Q: What are the two sequences?

A: The target is eukaryotic translation initiation factor eIF1, from an arthropod: MSAGIQNLKTFDPFADAIRGDEQGVQDGLIHVRIQQRNGRKTLTTVQGISDDYDKKKIVRACKKEFACNGTVVEHPEYGEVMQLQGDQRNNICQFLTRIGIAKPEQLKVHGF

The starting binder is a nanobody: EVQLVESGGGLVQAGGSLRLSCVASGITLEYSANAWYRQPPGNERDWVATIYKDLKLYADSVKGRFTVSRDNAKNTLYLQMNSLEPEDTATYYCWDQSSQIWGQGTLVTVSS

Numbering runs sequentially along each chain, not by an antibody scheme, and mutations always refer to the binder.

Q: Where is the site?

A: It spans helical target residues within K57 to E65 and F95 to I99, plus loop residues D52 to D54, G100 and I101. Every structure and binding outcome here is computed, not measured.

Q: The starting design has no reliable pose, so no contacts can be assigned. Is the interaction likely to be reinforced by Y31K+S98K, in CDR1 and CDR3?

A: No, likely undermined. The pose stays uncertain, leaving no structural explanation, and the start remains the current lead.

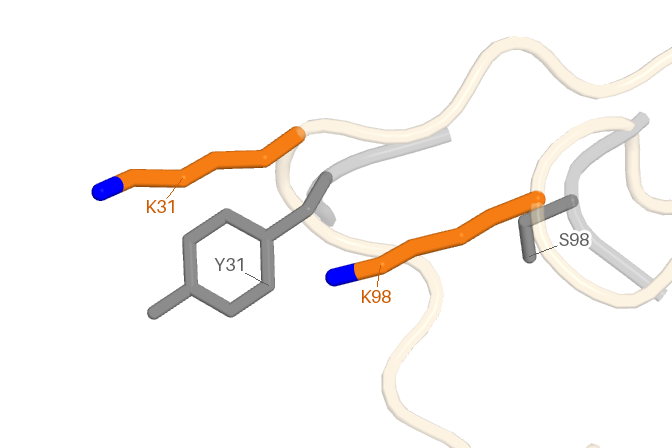
Y31K+S98K, with no target residue in range; close-ups show old side chains gray, new ones orange and target residues blue. Here and below, any dashes link polar atoms that lie close in one sampled model; the text counts only contacts that most of the models share.

Q: Does T50W+K56E, at two CDR2 positions also without known contacts, render the binder less effective?

A: Yes, less effective by prediction. Again no dependable pose emerges to say why.

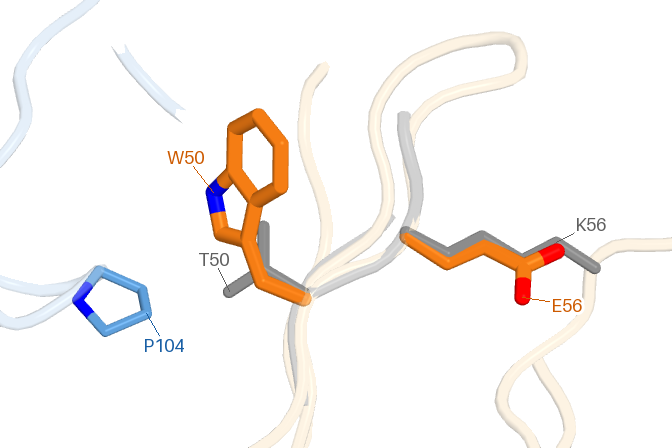
T50W+K56E overlaid near target P104.

Q: Is T50I+Q97N, in CDR2 and CDR3 of the same unplaced binder, tolerated without loss of affinity?

A: Yes, and predicted affinity even improves greatly, making this the current lead. A pose appears: N97 hydrogen-bonds to the backbone of target T97 and R98, while I50 grazes target Y53, I99 and I101. The short amide may anchor CDR3 while isoleucine suits the greasy surroundings, but their shares can't be separated.

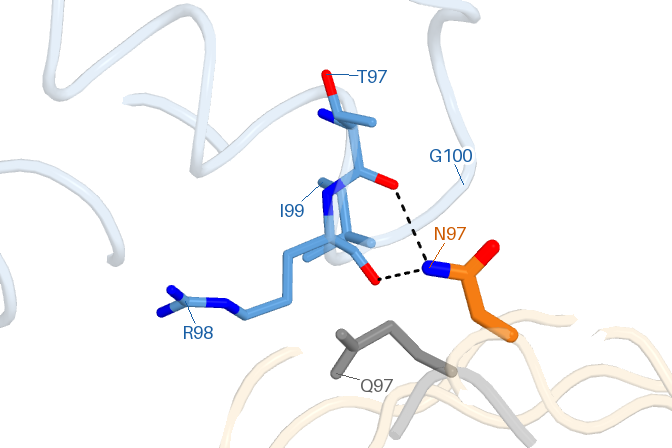
Q97N with target T97, R98, I99 and G100.

Q: K53 forms a salt bridge with target E65, and S99 has no lasting contact. Is K53R+S99A likely to reinforce the interaction?

A: No, likely undermined badly. The pose becomes unreliable, which the contacts don't explain, since arginine keeps the positive charge.

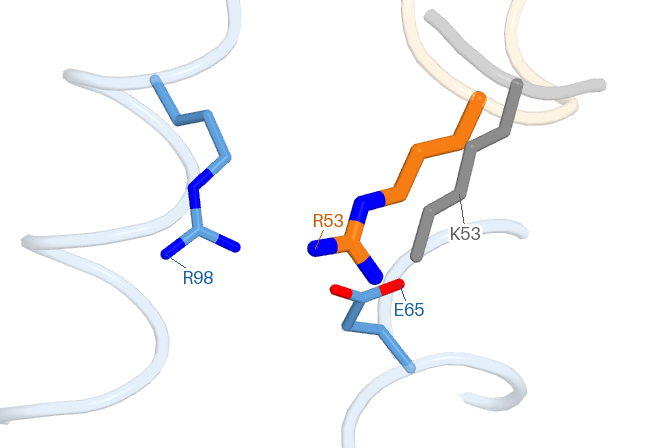
K53R overlaid near target E65 and R98.

Q: A33 in CDR1 rests on target I99, and L57 in CDR2 on target K57 and I58. Does A33E+L57I make the binder less effective?

A: Yes, far less in the prediction, with no clear pose. A charge beside hydrophobic target I99 may be costly, as may isoleucine's branch close to the backbone.

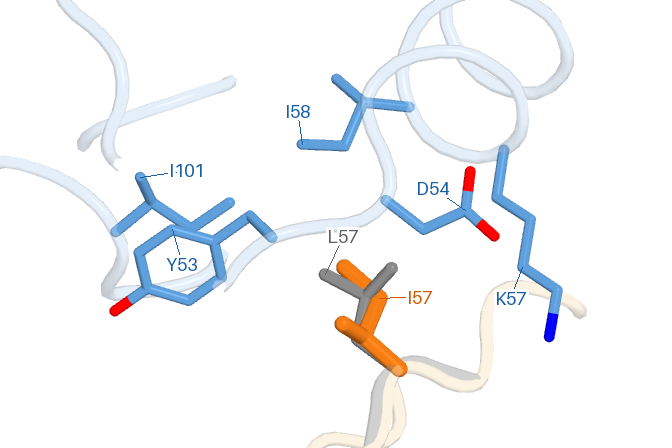
L57I overlaid near target K57, I58 and I101.

Q: With A33 against target I99 and K53 paired with target E65, is A33S+K53R tolerated?

A: Yes, and predicted affinity improves, so this becomes the current lead. S33 still touches target I99 and adds a hydrogen bond to its backbone. R53 keeps the salt bridge, though binder Y52 loses a hydrogen bond to target E65. Serine's small hydroxyl plausibly helps, and arginine's effect seems to depend on the accompanying mutation.

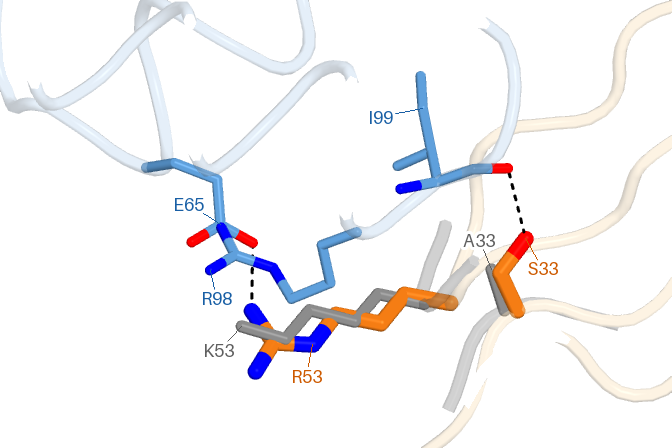
A33S+K53R with target E65, R98 and I99.

Q: S33 bonds to the backbone of target I99, and L55 lies against target K57 and A61. Is S33A+L55I likely to strengthen the interaction?

A: No, likely much weakened, and the pose is uncertain. Alanine gives up the hydroxyl, but an earlier lead docks with alanine there, so the reshaped side chain at 55 is also suspect.

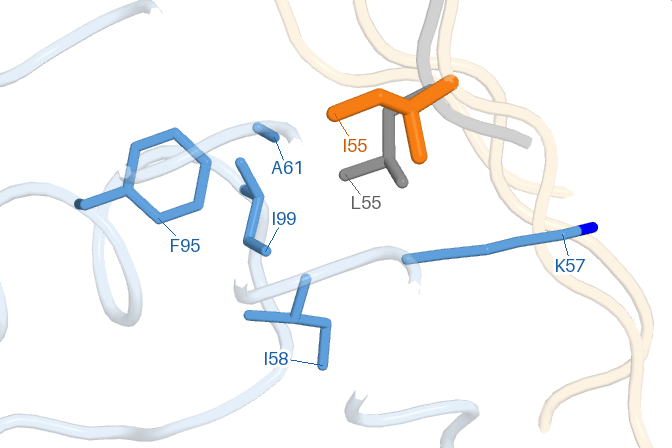
L55I overlaid near target K57, A61 and F95.

Q: Does R53N+L55Q, replacing the partner of target E65 and the leucine on target K57 and A61, make the binder less effective?

A: Yes, it is predicted to be much less effective, without a settled pose. Removing both a charge pair and a hydrophobic contact is the probable cost.

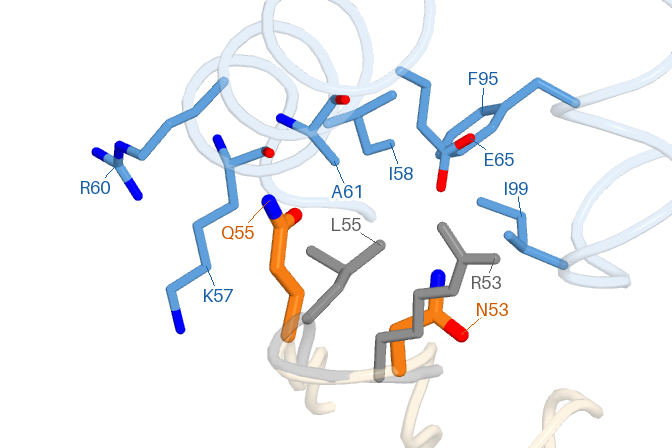
R53N+L55Q overlaid near target K57, A61 and E65.

Q: K56 hydrogen-bonds through its backbone to target K57, and L57 sits on target K57 and I58. Is K56Q+L57S tolerated?

A: No, much predicted affinity is lost, along with the pose. Glutamine could keep a backbone bond, so serine's lack of hydrophobic bulk is the likelier cause.

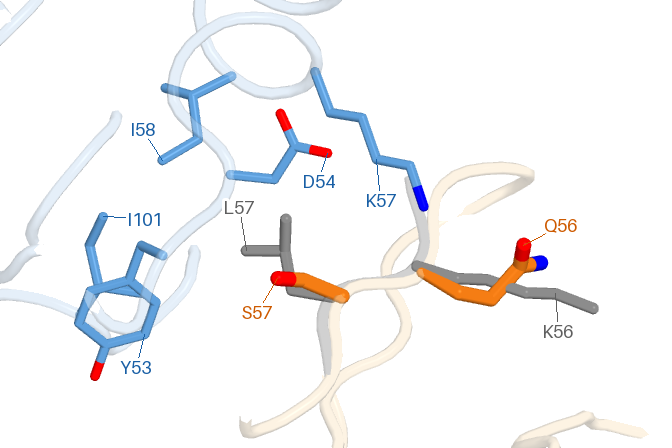
K56Q+L57S overlaid near target D54, K57 and I58.

Q: K56 has that backbone bond to target K57, and S99 still has no regular partner. Is K56E+S99A likely to reinforce the interaction?

A: Yes, likely reinforced, giving a new current lead. E56 keeps the bond and A99 makes no stable contact, so the contacts don't explain the gain. An acid may be more comfortable than a lysine near target K57. Both mutations appear in earlier losing pairs, so context seems to matter.

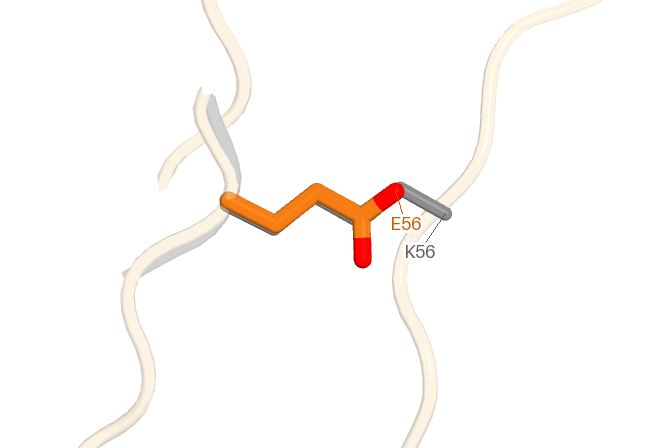
K56E, with no target residue close enough to draw.

Q: S33 holds target I99, and Y52 lies against target F95, R98 and I99. Does S33W+Y52M make the binder less effective?

A: Yes, far less by prediction. The binder docks differently, with W33 on target C93, P104 and L107, and M52 on target N90 and Q94. Tryptophan probably can't fit serine's space, and methionine lacks tyrosine's flat packing face.

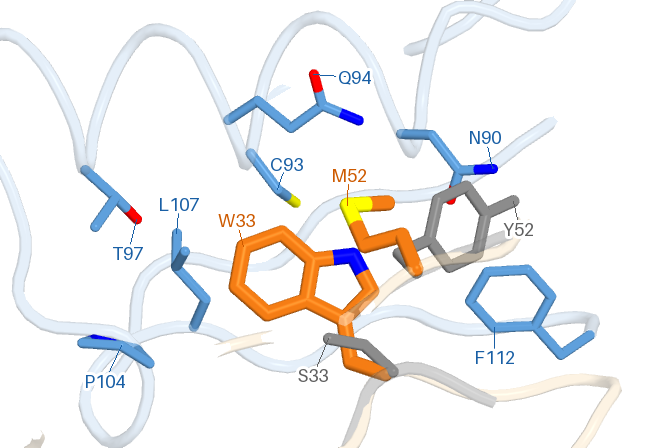
S33W+Y52M overlaid near target N90, C93, Q94, P104 and L107.

Q: R53 pairs with target E65, and L57 covers target K57 and I58. Is R53H+L57I tolerated?

A: No, predicted affinity drops sharply and no firm pose remains. Histidine is shorter and mostly neutral, probably a poor partner for glutamate, and isoleucine may not match leucine's fit.

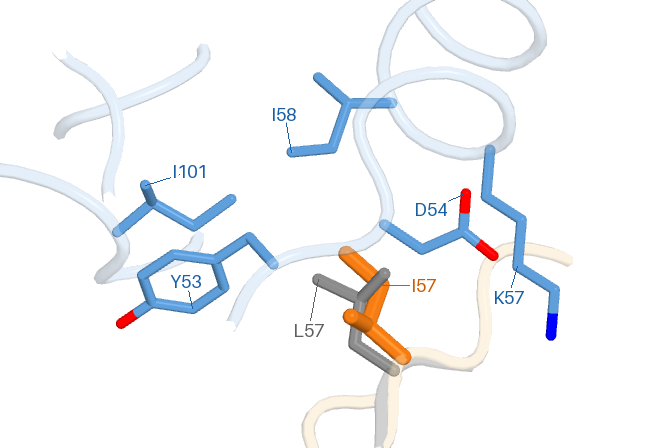
L57I with target Y53, K57 and I58.

Q: Y52 contacts target F95, R98 and I99, while Y58 only brushes target D52 and K57. Is Y52W+Y58S likely to reinforce the interaction?

A: No, likely undermined. W52 keeps those partners and reaches target E65, S58 brushes only target D52, and binder L55 regains contact with target A61. The contacts give no clear reason for the decline; more touching need not mean a better fit.

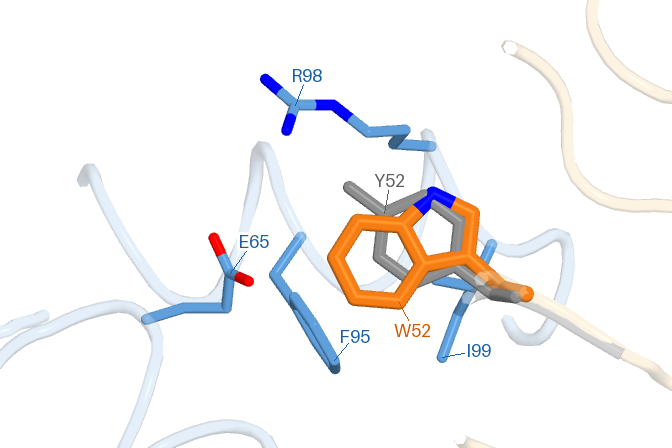
Y52W with target E65, F95, R98 and I99.

Q: R53 bridges to target E65, and N97 bonds to the backbone of target T97 and R98. Does R53K+N97K make the binder less effective?

A: Yes, much less in the prediction. K53 keeps the bridge and binder L55 picks up target A61, but K97 merely leans on target R98. The lost backbone bonding, and a positive charge beside arginine, are the likely costs.

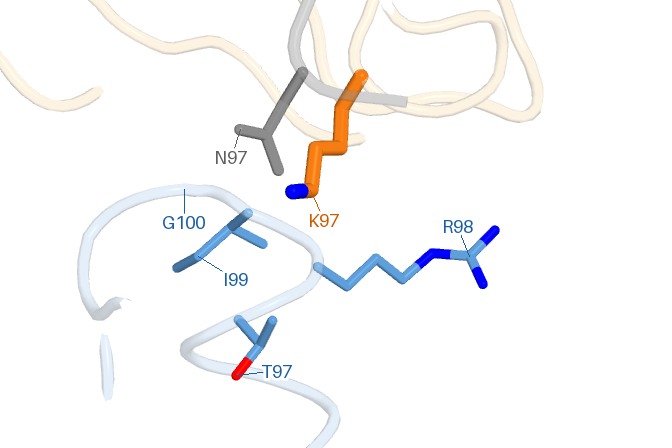
N97K with target T97, R98 and I99.

Q: Is R53H+L55S tolerated, where R53 meets target E65 and L55 rests on target K57?

A: No, the predicted loss is large and the pose is unresolved. As with R53N+L55Q, a salt bridge and nonpolar packing probably go together.

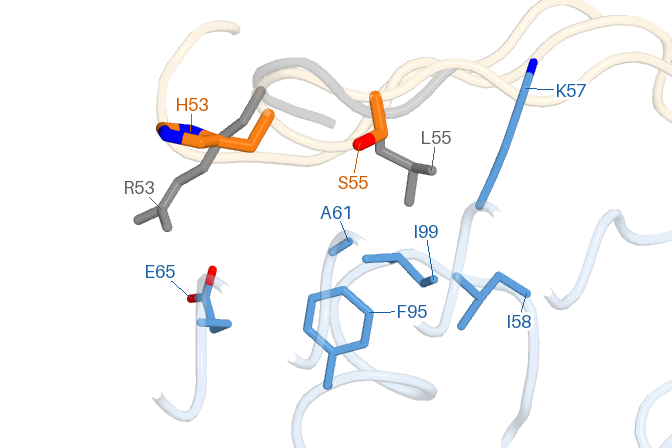
R53H+L55S overlaid near target K57, A61 and E65.

Q: S33 bonds to the target backbone at I99, and N97 at T97 and R98. Is S33A+N97Q likely to reinforce the interaction?

A: No, likely undermined severely. A33 touches target R98 and I99, and Q97 touches target R98, but neither bonds to the backbone. Binder Y52 gains a hydrogen bond to target E65 and L55 reaches target A61, apparently without compensating. Glutamine has asparagine's amide, so length seems to matter.

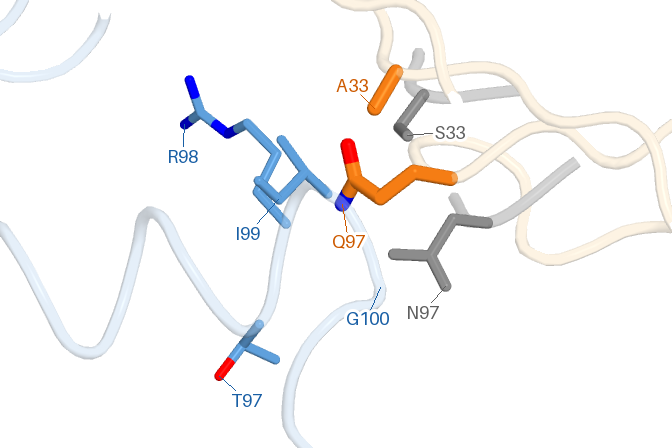
S33A+N97Q with target T97, R98 and I99.

Q: I50 lightly touches target Y53, I99 and I101, and L57 lies on target K57 and I58. Does I50Y+L57M make the binder less effective?

A: Yes, far less by prediction, with no trustworthy pose. Tyrosine may crowd the interface, and flexible methionine may not reproduce leucine's shape.

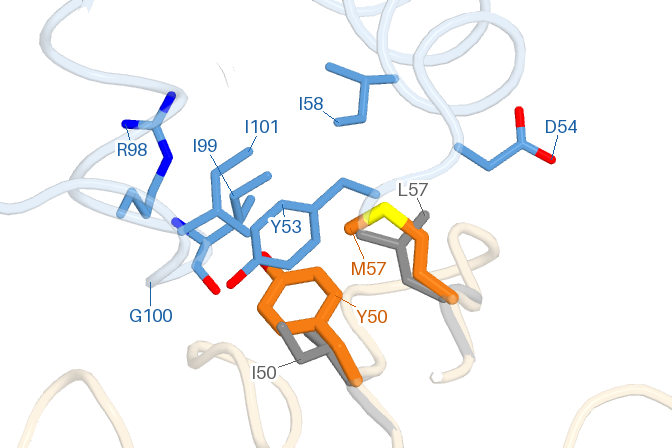
I50Y+L57M overlaid near target Y53, I58, I99 and I101.

Q: S33 bonds to the backbone of target I99, and E56 uses its own backbone to hold target K57. Is S33N+E56L tolerated?

A: No, predicted affinity falls steeply and the pose is unclear. Asparagine may be too large at 33, and leucine removes a possibly helpful charge.

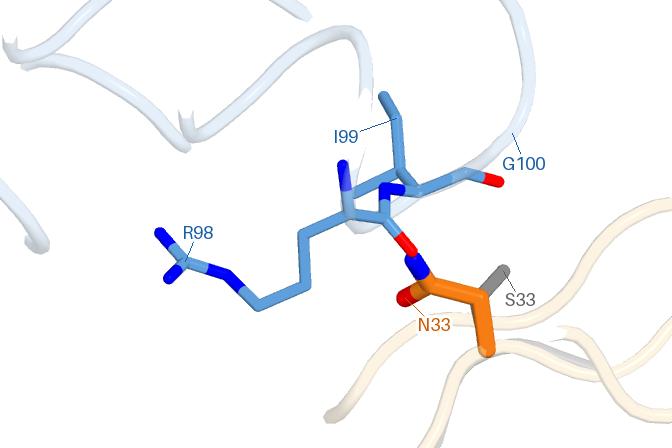
S33N overlaid near target R98, I99 and G100.

Q: E56 bonds to target K57, and N97 to the backbone of target T97 and R98. Is E56I+N97K likely to reinforce the interaction?

A: No, likely undermined heavily. I56 and K97 only skim those partners, while binder L55 gains target A61 and F95. The extra packing apparently can't replace the hydrogen bonds lost at both positions.

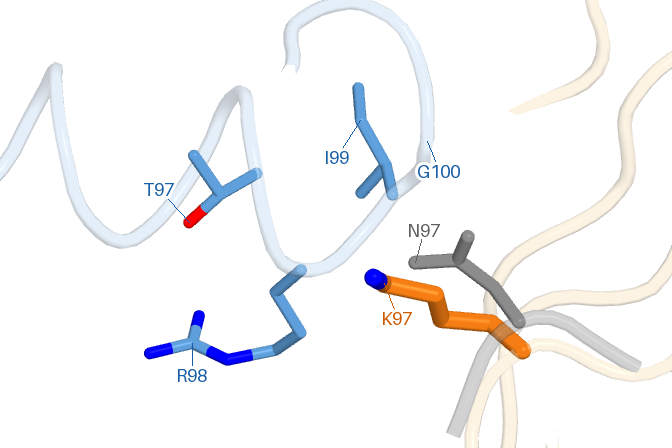
N97K with target T97, R98, I99 and G100.

Q: Which design is best overall?

A: The lead from the K56E+S99A round, which carries A33S+T50I+K53R+K56E+Q97N+S99A. It has a confidently modelled interface and is predicted to bind far better than the start: EVQLVESGGGLVQAGGSLRLSCVASGITLEYSSNAWYRQPPGNERDWVAIIYRDLELYADSVKGRFTVSRDNAKNTLYLQMNSLEPEDTATYYCWDNSAQIWGQGTLVTVSS

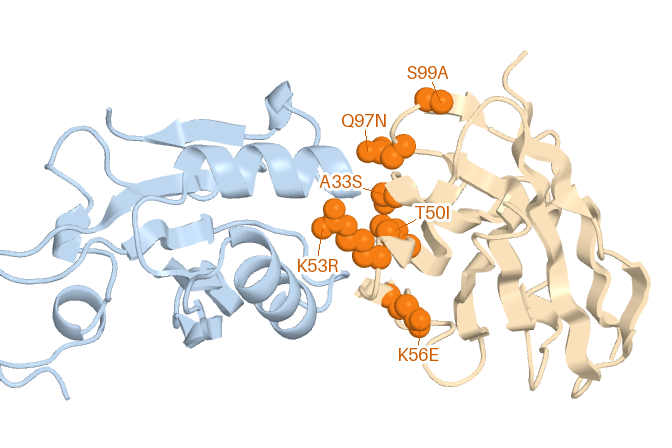
The final complex, target pale blue and binder pale orange, with side chains changed from the start as orange spheres.

Q: What does this target want from a binder?

A: The predictions favor short polar side chains that reach the target backbone from T97 to I99: serine at binder position 33 and asparagine at 97. They favor hydrophobic packing from binder Y52 on target F95, R98 and I99, L55 on target K57, and L57 on target K57 and I58, with I50 nearby and framework W47 on target D52 and Y53. Charges are complementary: binder R53 meets target E65 and binder D54 meets target K64, while binder E56 holds target K57 through its backbone.

They disfavor larger residues at binder position 33, aromatics at 50, longer side chains at 97, losing the positive charge at 53, hydrophobic residues at 56, and even conservative replacement of L55 or L57. Since every round changes two positions, each preference is an inference.